User: A tryptophan near the target's C-terminus lies between a beta sheet and an acidic tail. How does a binder engage that site? The target is NADPH-dependent 7-cyano-7-deazaguanine reductase from an Actinomycetes bacterium.

Target: MLETLENRFQGRDYLVELGAPEFTSICPLTDAPDFGELTIRYVPGEKLFELKSLRDYLTSFRERKILQEEVVNEVLERLVADGAPRFVEVEGEFAARGGMTTRVVASAGELPDSWISD

Starting minibinder, 93 residues: QISPAELDARIASLIEQVEEAKQAVRRIRRAAKARGGKGKPSPAERAQKKALGQQVWTLQREIRRAIRHADPRQRRELGGLSHEALKQRYALR

Folding the sequences together gives this model.
């Protein structure tokens, strides 16, 4: 479970952007490491993600045999379950294999109307 | 890899699209408020506002990605700027 902190500024909607530039996991088809960068962007609800816990969680994928698409969606589901953000997006950019790059983007929740300031 | 001038043009274009979408949302809000005391958008207006909000989110992500992948000098210059600071730097008028 991810650790969270209280969001003391619930009266405004704001963006938190988090980067994990050294993400790695294991390709289940080749047993070779996959390398990439994850970017997490969210609009907090009641909770903020505690950064050391989040870093440790993402690092736990290092020995996991998992598809790149599954990584992005599993991380998204964990963020929703543990932090209940108003809106969250996970983007993975993964190193080329066989001349092809992979970018996976998934999101959950609804952007609040106040996110676009007037 | 694109040149600094090409990056500047792309960022300026993306910012313009963000501002156009924000203006469209403001027009919906104003129109709904003018129709009645509760200021309630129609179902079609709610769907349009949702799509515009998603568009803004996507465009701002693309601006940050463009900056992340820029050469080291441009990345240093632009990477710490808020959206409002980027908007001011790339003002079209």
């Amino acid at each position: 479970m991810l650790e969270t902190l209280e969001n003391r500024f619930q009266g405004r909607d704001y963006l938190v952007e988090l980067g994990a530039p050294e993400f790695t996991s294991i390709c289940p088809l080749t047993d070779a490491p996959d390398f990439g960068e994850l970017t997490i962007r969210y609009v907090p609800g009641e909770k903020l993600f505690e950064l050391k816990s989040l870093r440790d969680y993402l690092t736990s994928f290092r020995e996991r045999k998992i598809l790149q698409e599954e990584v992005v969606n599993e991380v998204l589901e964990r963020l929703v379950a543990d932090g209940a953000p108003r809106f969250v997006e996970v983007e993975g950019e993964f190193a080329a294999r066989g001349g092809m790059t992979t970018r996976v983007v998934a999101s959950a929740g609804e952007l609040p109307d106040s996110w676009i300031s007037d | 890899q694109i040149s600094p001038a090409e990056l500047d043009a792309r960022i300026a274009s993306l910012i313009e699209q963000v501002e156009e979408a924000k203006q469209a949302v403001r027009r919906i809000r104003r129109a709904a408020k003018a129709r009645g005391g509760k200021g309630k958008p129609s179902p079609a207006e709610r769907a349009q506002k949702k799509a515009l909000g998603q568009q803004v989110w996507t465009l701002q992500r693309e601006i940050r990605r463009a900056i992340r992948h820029a050469d080291p000098r441009q990345r240093r210059e632009l990477g710490g700027l808020s959206h409002e600071a980027l908007k001011q730097r790339y003002a079209l008028r």

Advisor: The binder's helix 2 crosses the sheet and sets V56 and W57 against that tryptophan, target W115, while helix 1 meets the tail. All structures and effects here are computed predictions of the interface, not measurements.

User: The first round swaps in E62T and R65P. Binder E62 forms a salt bridge with target R103, and binder R65 with target E93. What is the net effect on binding?

Advisor: A predicted net loss. The variant cannot be placed reliably on the target. Proline probably disrupts helix 2, though the swaps are not tested separately.

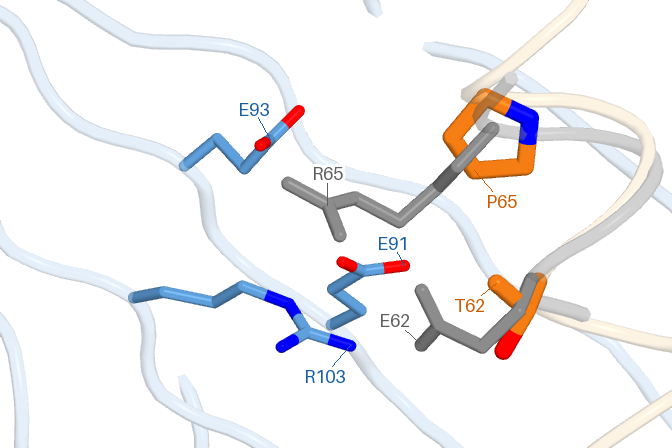
E62T and R65P laid onto the earlier pose near target E91, E93 and R103, with old side chains gray, new ones orange and target residues blue. The close-ups each come from a single predicted structure, whose polar contacts are dashed; the text follows the consensus of the predictions, so the two can differ.

User: Binder W57 nestles among target L15, R41, V43, F87, L111 and W115 and hydrogen-bonds to E89. Would the binder bind better or worse after W57Y?

Advisor: Neither, it is expected to be similar, so W57 stays. Tyrosine keeps most of the packing and the bond to target E89, suggesting that either aromatic ring suits this pocket.

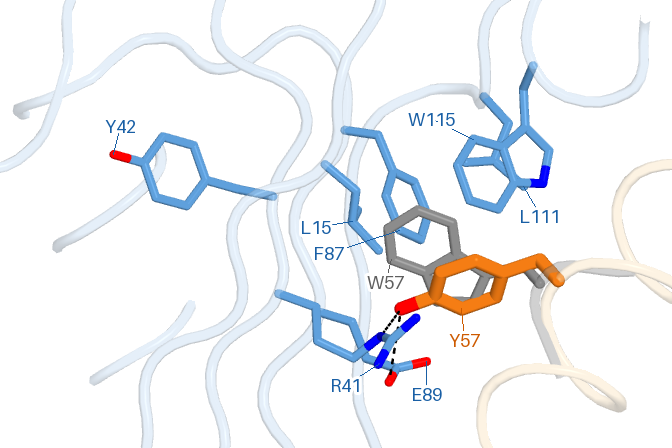
W57Y among target L15, R41, F87, E89, L111 and W115.

User: In helix 2, G53 only grazes target L111, W115 and I116, and T58 has no lasting contact. Identify the impact of G53K with T58D.

Advisor: Predicted binding strength increases, making this the best design so far. K53 forms salt bridges with target E110 and D113, bonds to the L111 backbone and lies against I116. D58 sits near the like-charged target E89. The lysine looks the likelier contributor, but both swaps arrive and carry forward together.

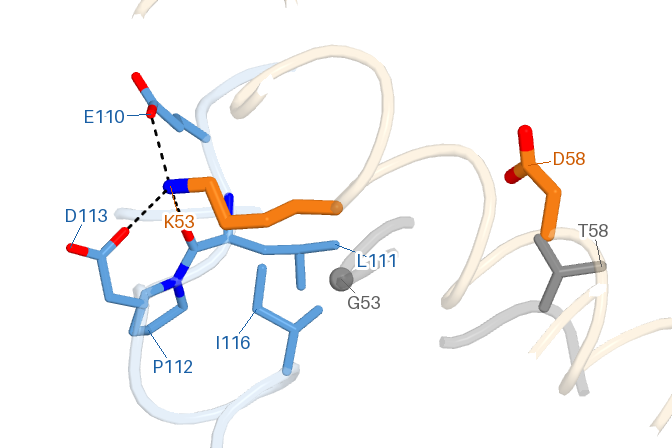
G53K and T58D, with target E110, L111, D113 and I116.

User: K53P replaces that lysine, the partner of target E110 and D113. Is this variant a stronger binder than the best design so far?

Advisor: No, it is predicted to be weaker. Proline touches target L111, D113 and I116, but the salt bridges and backbone bond vanish. It may also strain the helix.

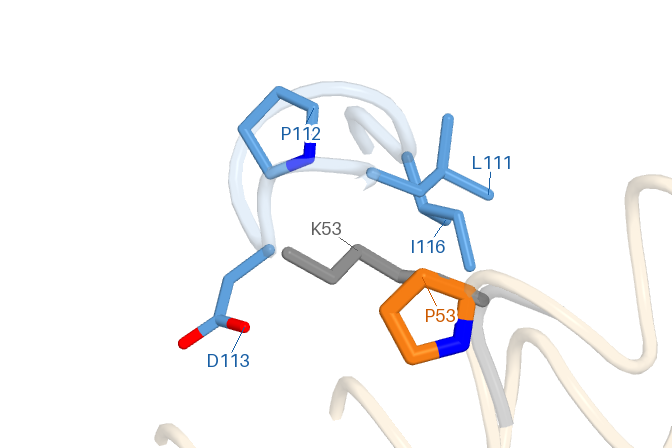
K53P near target L111, D113 and I116, with the old binder laid onto the new pose.

User: A turn earlier, binder K50 rests against target E110. Does K50H improve binding?

Advisor: No, it makes predicted binding worse. Histidine still touches target E110, but binder K53 loses its packing there. A mostly neutral ring may suit this acidic loop less well than lysine.

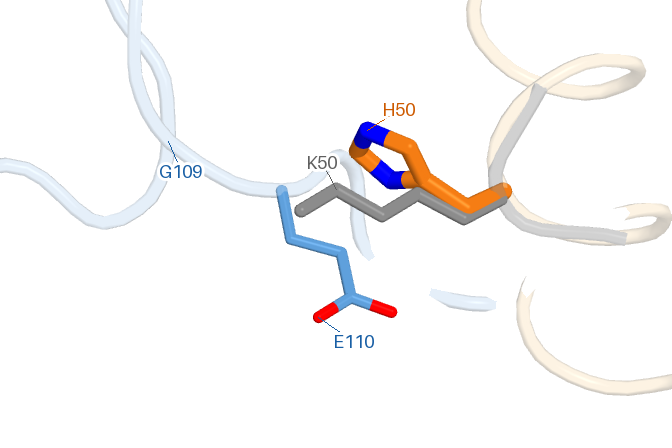
K50H beside target G109 and E110.

User: Does binding survive intact if K50Y replaces the same lysine beside target E110?

Advisor: No, it weakens in the prediction. Tyrosine finds no stable partner, and binder K53 loses its salt bridge to target E110. Both replacements point to a preference for a flexible, positive side chain.

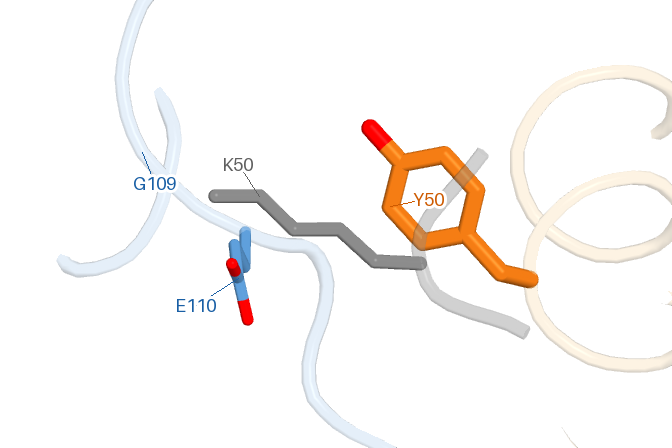
K50Y with target G109 and E110.

User: Farther along helix 2, R64 sits near another positive charge, target R41. What is the net effect of R64Y?

Advisor: A net loss in computed binding. Tyrosine leans on target E17, while binder K50 and K53 lose their hold on target E110. Those distant losses may outweigh any relief from repulsion.

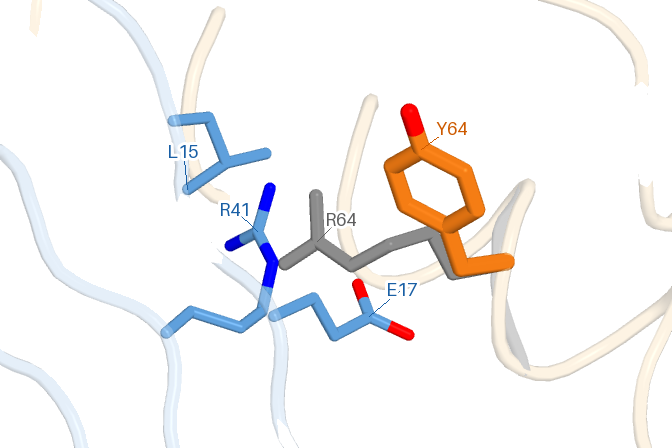
R64Y near target L15, E17 and R41, with the old binder laid onto the new pose.

User: Binder E62 pairs with target R103, and binder R65 with target E93. Would binding be better or worse after E62L and R65K?

Advisor: Worse, by the prediction. K65 bridges to target E91 and E93, but L62 makes no consistent contact. Losing the acidic partner of target R103 is a plausible cause, though either swap could contribute.

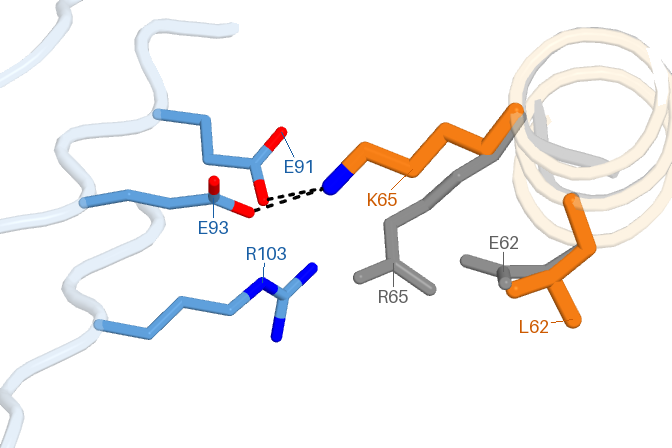
E62L and R65K near target E91, E93 and R103, with the old binder laid onto the new pose.

User: Binder W57 fills the pocket beside target W115 and bonds to E89. What impact does W57V have?

Advisor: Modelled binding strength decreases. Valine still meets target F87, L111 and W115 but no longer reaches L15 or E89. Since tyrosine is tolerated, the pocket seems to want a large ring with a hydrogen-bond donor.

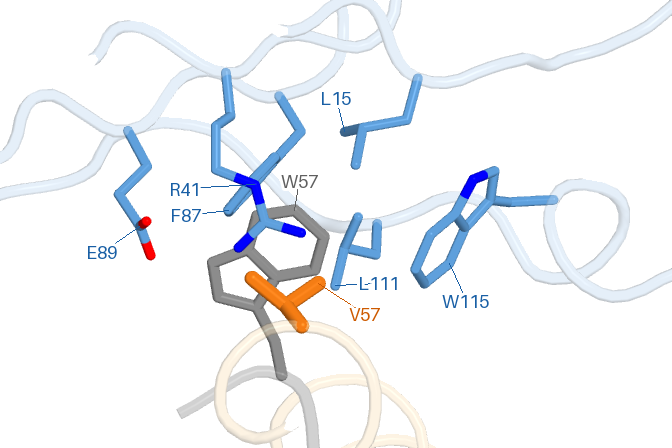
W57V among target L15, R41, F87, E89, L111 and W115.

User: In helix 1, K33 has no regular partner on the target. Is the K33R variant stronger than the best design so far?

Advisor: Yes, it is predicted to be much stronger, and the swap is kept. R33 forms a salt bridge with the target's terminal D118, as does binder R29, while binder R26 shifts from D118 to the target's S117 backbone. Arginine's broad charged tip may help gather the tail against helix 1.

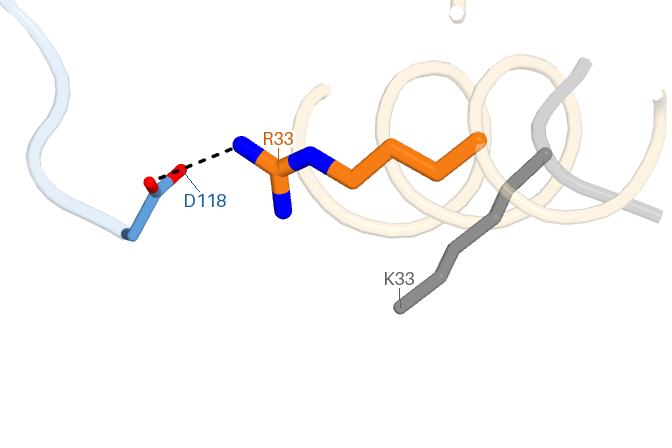
K33R beside target D118.

User: Binder R29 now holds target D118 and the backbone of D113, I116 and S117. Does R29E improve binding?

Advisor: No, binding is expected to worsen. Glutamate keeps none of those contacts, probably because its side chain cannot donate hydrogen bonds to backbone carbonyls and is repelled by the acidic tail.

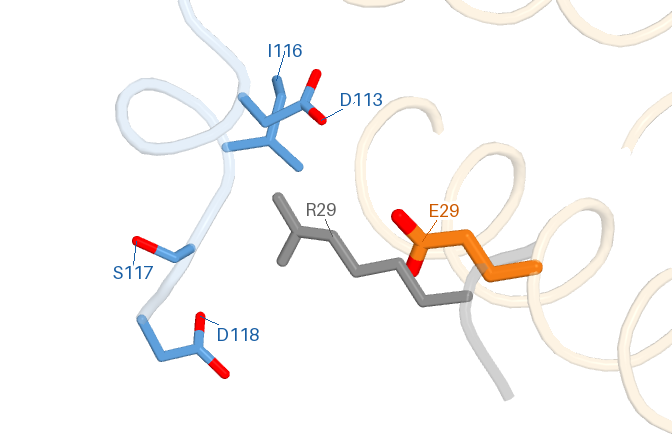
R29E with target D113, I116, S117 and D118.

User: Binder R64 lies against target R41, and binder R68 bridges to target E91 and E93. Does binding survive R64H with R68A intact?

Advisor: No, predicted binding weakens sharply. H64 hydrogen-bonds to target E17, but A68 falls out of contact. The lost salt bridges are a likely cost, although this round cannot apportion the damage.

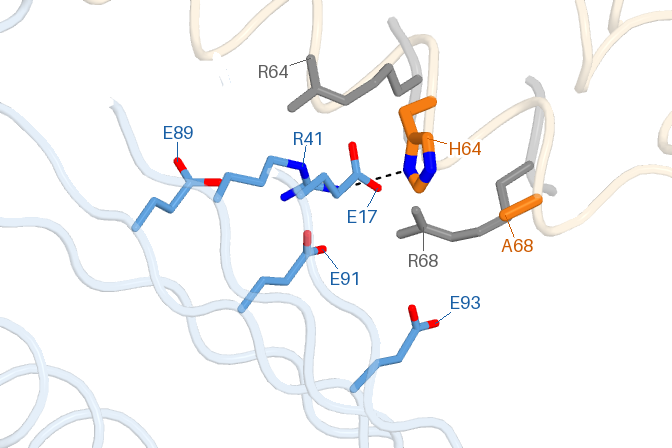
R64H and R68A with target E17, R41, E91 and E93.

User: Binder R65 pairs with target E93 but also presses against the positive target R103. What is the net effect of R65F?

Advisor: A predicted net gain, so F65 joins the best design so far. The ring lies against target E93 and R103. It plausibly removes repulsion while preserving packing, and binder R68 still offers E93 a salt bridge.

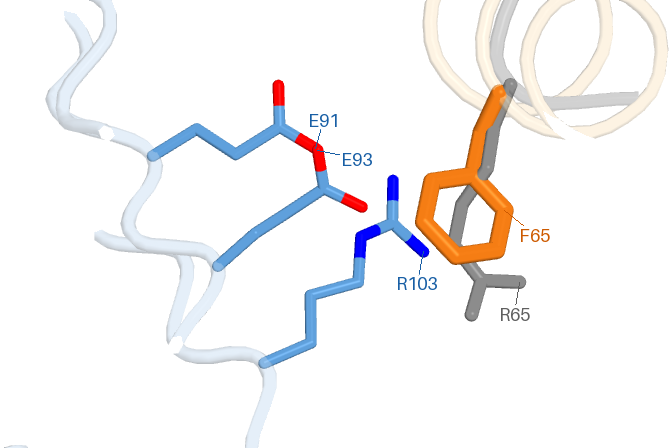
R65F beside target E91, E93 and R103.

User: Early in helix 2, R46 makes no persistent contact. Would binding be better or worse after R46E?

Advisor: Neither, the prediction is similar, and R46 stays. The glutamate comes near target E110, but the like charges apparently matter little at this edge.

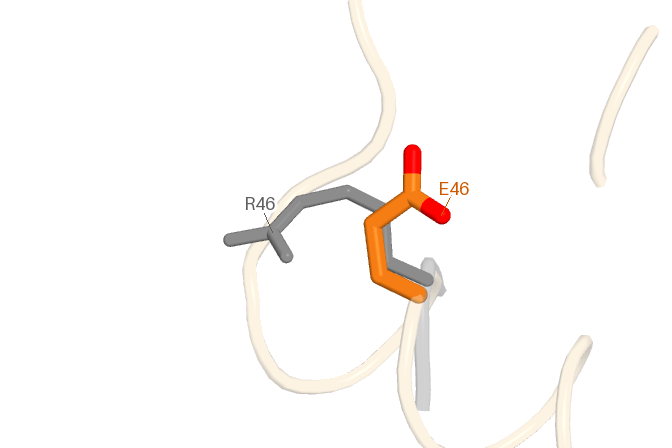
R46E, with no target residue close enough to draw.

User: Neither Q23 in helix 1 nor H83 in helix 4 engages the target. Identify the impact of Q23E with H83Y.

Advisor: Computed binding strength is essentially unaffected, and neither swap is kept. The new side chains also stay off the target, which probably explains it.

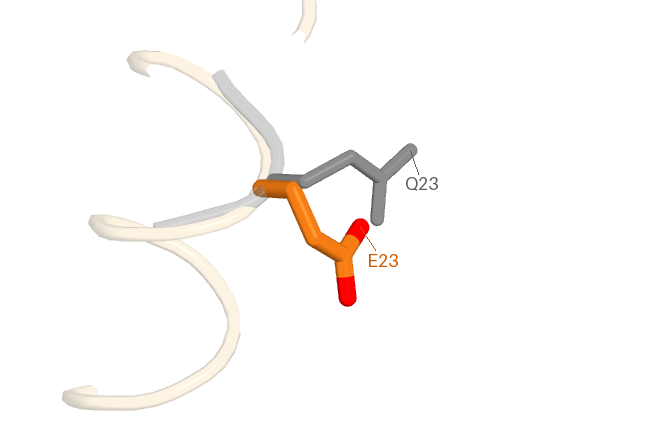
Q23E, with no target residue close enough to draw.

User: K49 in helix 2 forms a salt bridge with target D113. Is the K49M variant a stronger binder?

Advisor: No, weaker, as modelled. Methionine loses that contact, and binder R26 and R29 lose part of their grip on the tail. The lysine's charge may help position that whole segment.

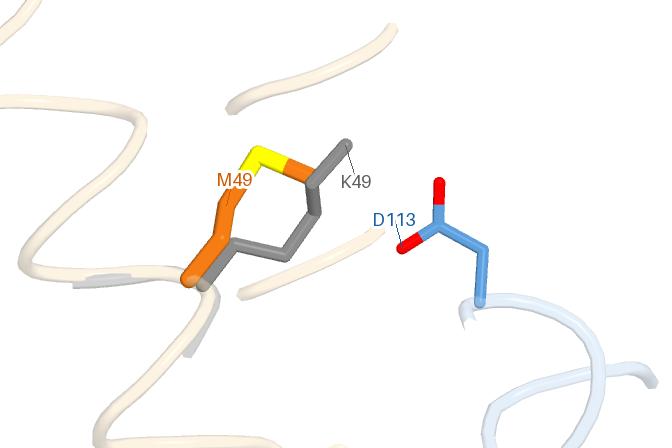
K49M beside target D113.

User: Binder E62 pairs with target R103, and binder F65 covers target E93 and R103. Does E62K with F65L improve binding?

Advisor: No, predicted binding gets worse. K62 has no stable partner, L65 touches only target R103, and binder H69 loses its bond to target E93. Charge reversal and reduced packing could both matter.

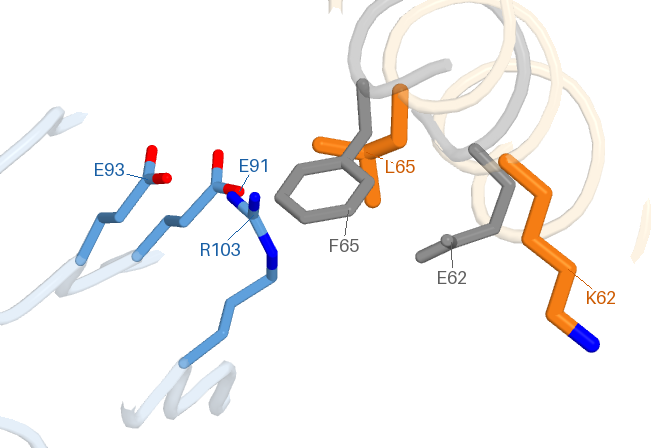
E62K and F65L with target E91, E93 and R103.

User: Q60 in helix 2 has no sustained contact with the target. Does binding survive Q60E intact?

Advisor: Yes, it is predicted to stay about the same, so Q60 remains. Glutamate finds no partner either, suggesting that the added charge matters little here.

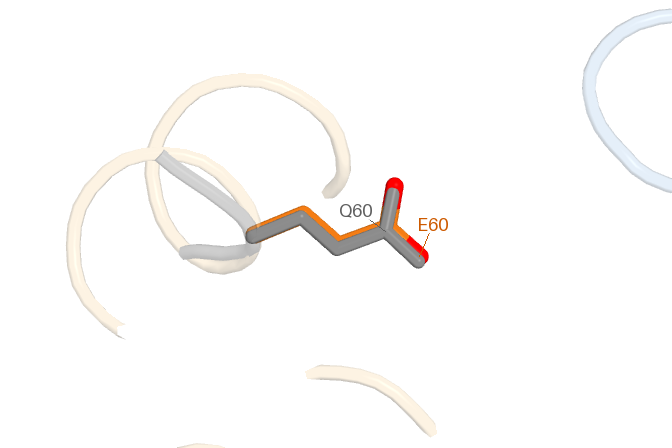
Q60E, with no target residue close enough to draw.

User: Binder R33 now only brushes target D118, while binder R61 bridges to target E89 and rests on V105. What is the net effect of R33K with R61Y?

Advisor: A large predicted loss. No dependable bound arrangement emerges, so there are no new contacts to explain it. The pair undoes an earlier gain and removes a central charge, and both changes may contribute.

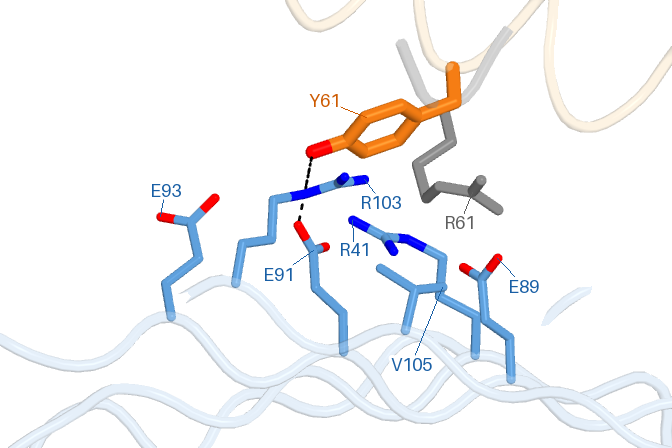
R61Y with target R41, E89, E91, R103 and V105.

User: Which design comes out best overall?

Advisor: The one carrying K33R, G53K, T58D and R65F, which is predicted to bind far better than the start, with a confidently modelled interface.

Final sequence: QISPAELDARIASLIEQVEEAKQAVRRIRRAARARGGKGKPSPAERAQKKALKQQVWDLQREIRFAIRHADPRQRRELGGLSHEALKQRYALR

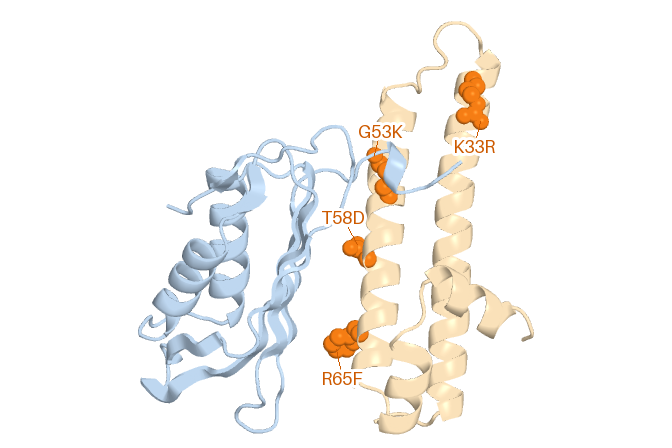
The final complex, with the target pale blue, the binder pale orange and side chains that differ from the start as orange spheres.

User: What does this target want from a binder?

Advisor: The predictions favor an aromatic anchor flanked by well-placed charges. Binder position 57 takes tryptophan or tyrosine, filling the pocket by target F87, L111 and W115 and bonding to E89. The target's acidic stretch from E110 to D118 favors arginines at binder 29 and 33 and lysines at 49, 50 and 53.

Over the sheet, the predictions favor phenylalanine at binder 65, against target E93 and R103. They also support keeping binder R61, E62 and R68 opposite target E89, R103 and the E91/E93 pair, respectively, though that evidence comes from paired swaps.

They argue against proline within helix 2, a small residue at the anchor, tyrosine at binder 64, and neutralizing or reversing the positive charges that hold the tail. The swaps at binder 23, 46, 60 and 83, which lack steady contacts, make little predicted difference.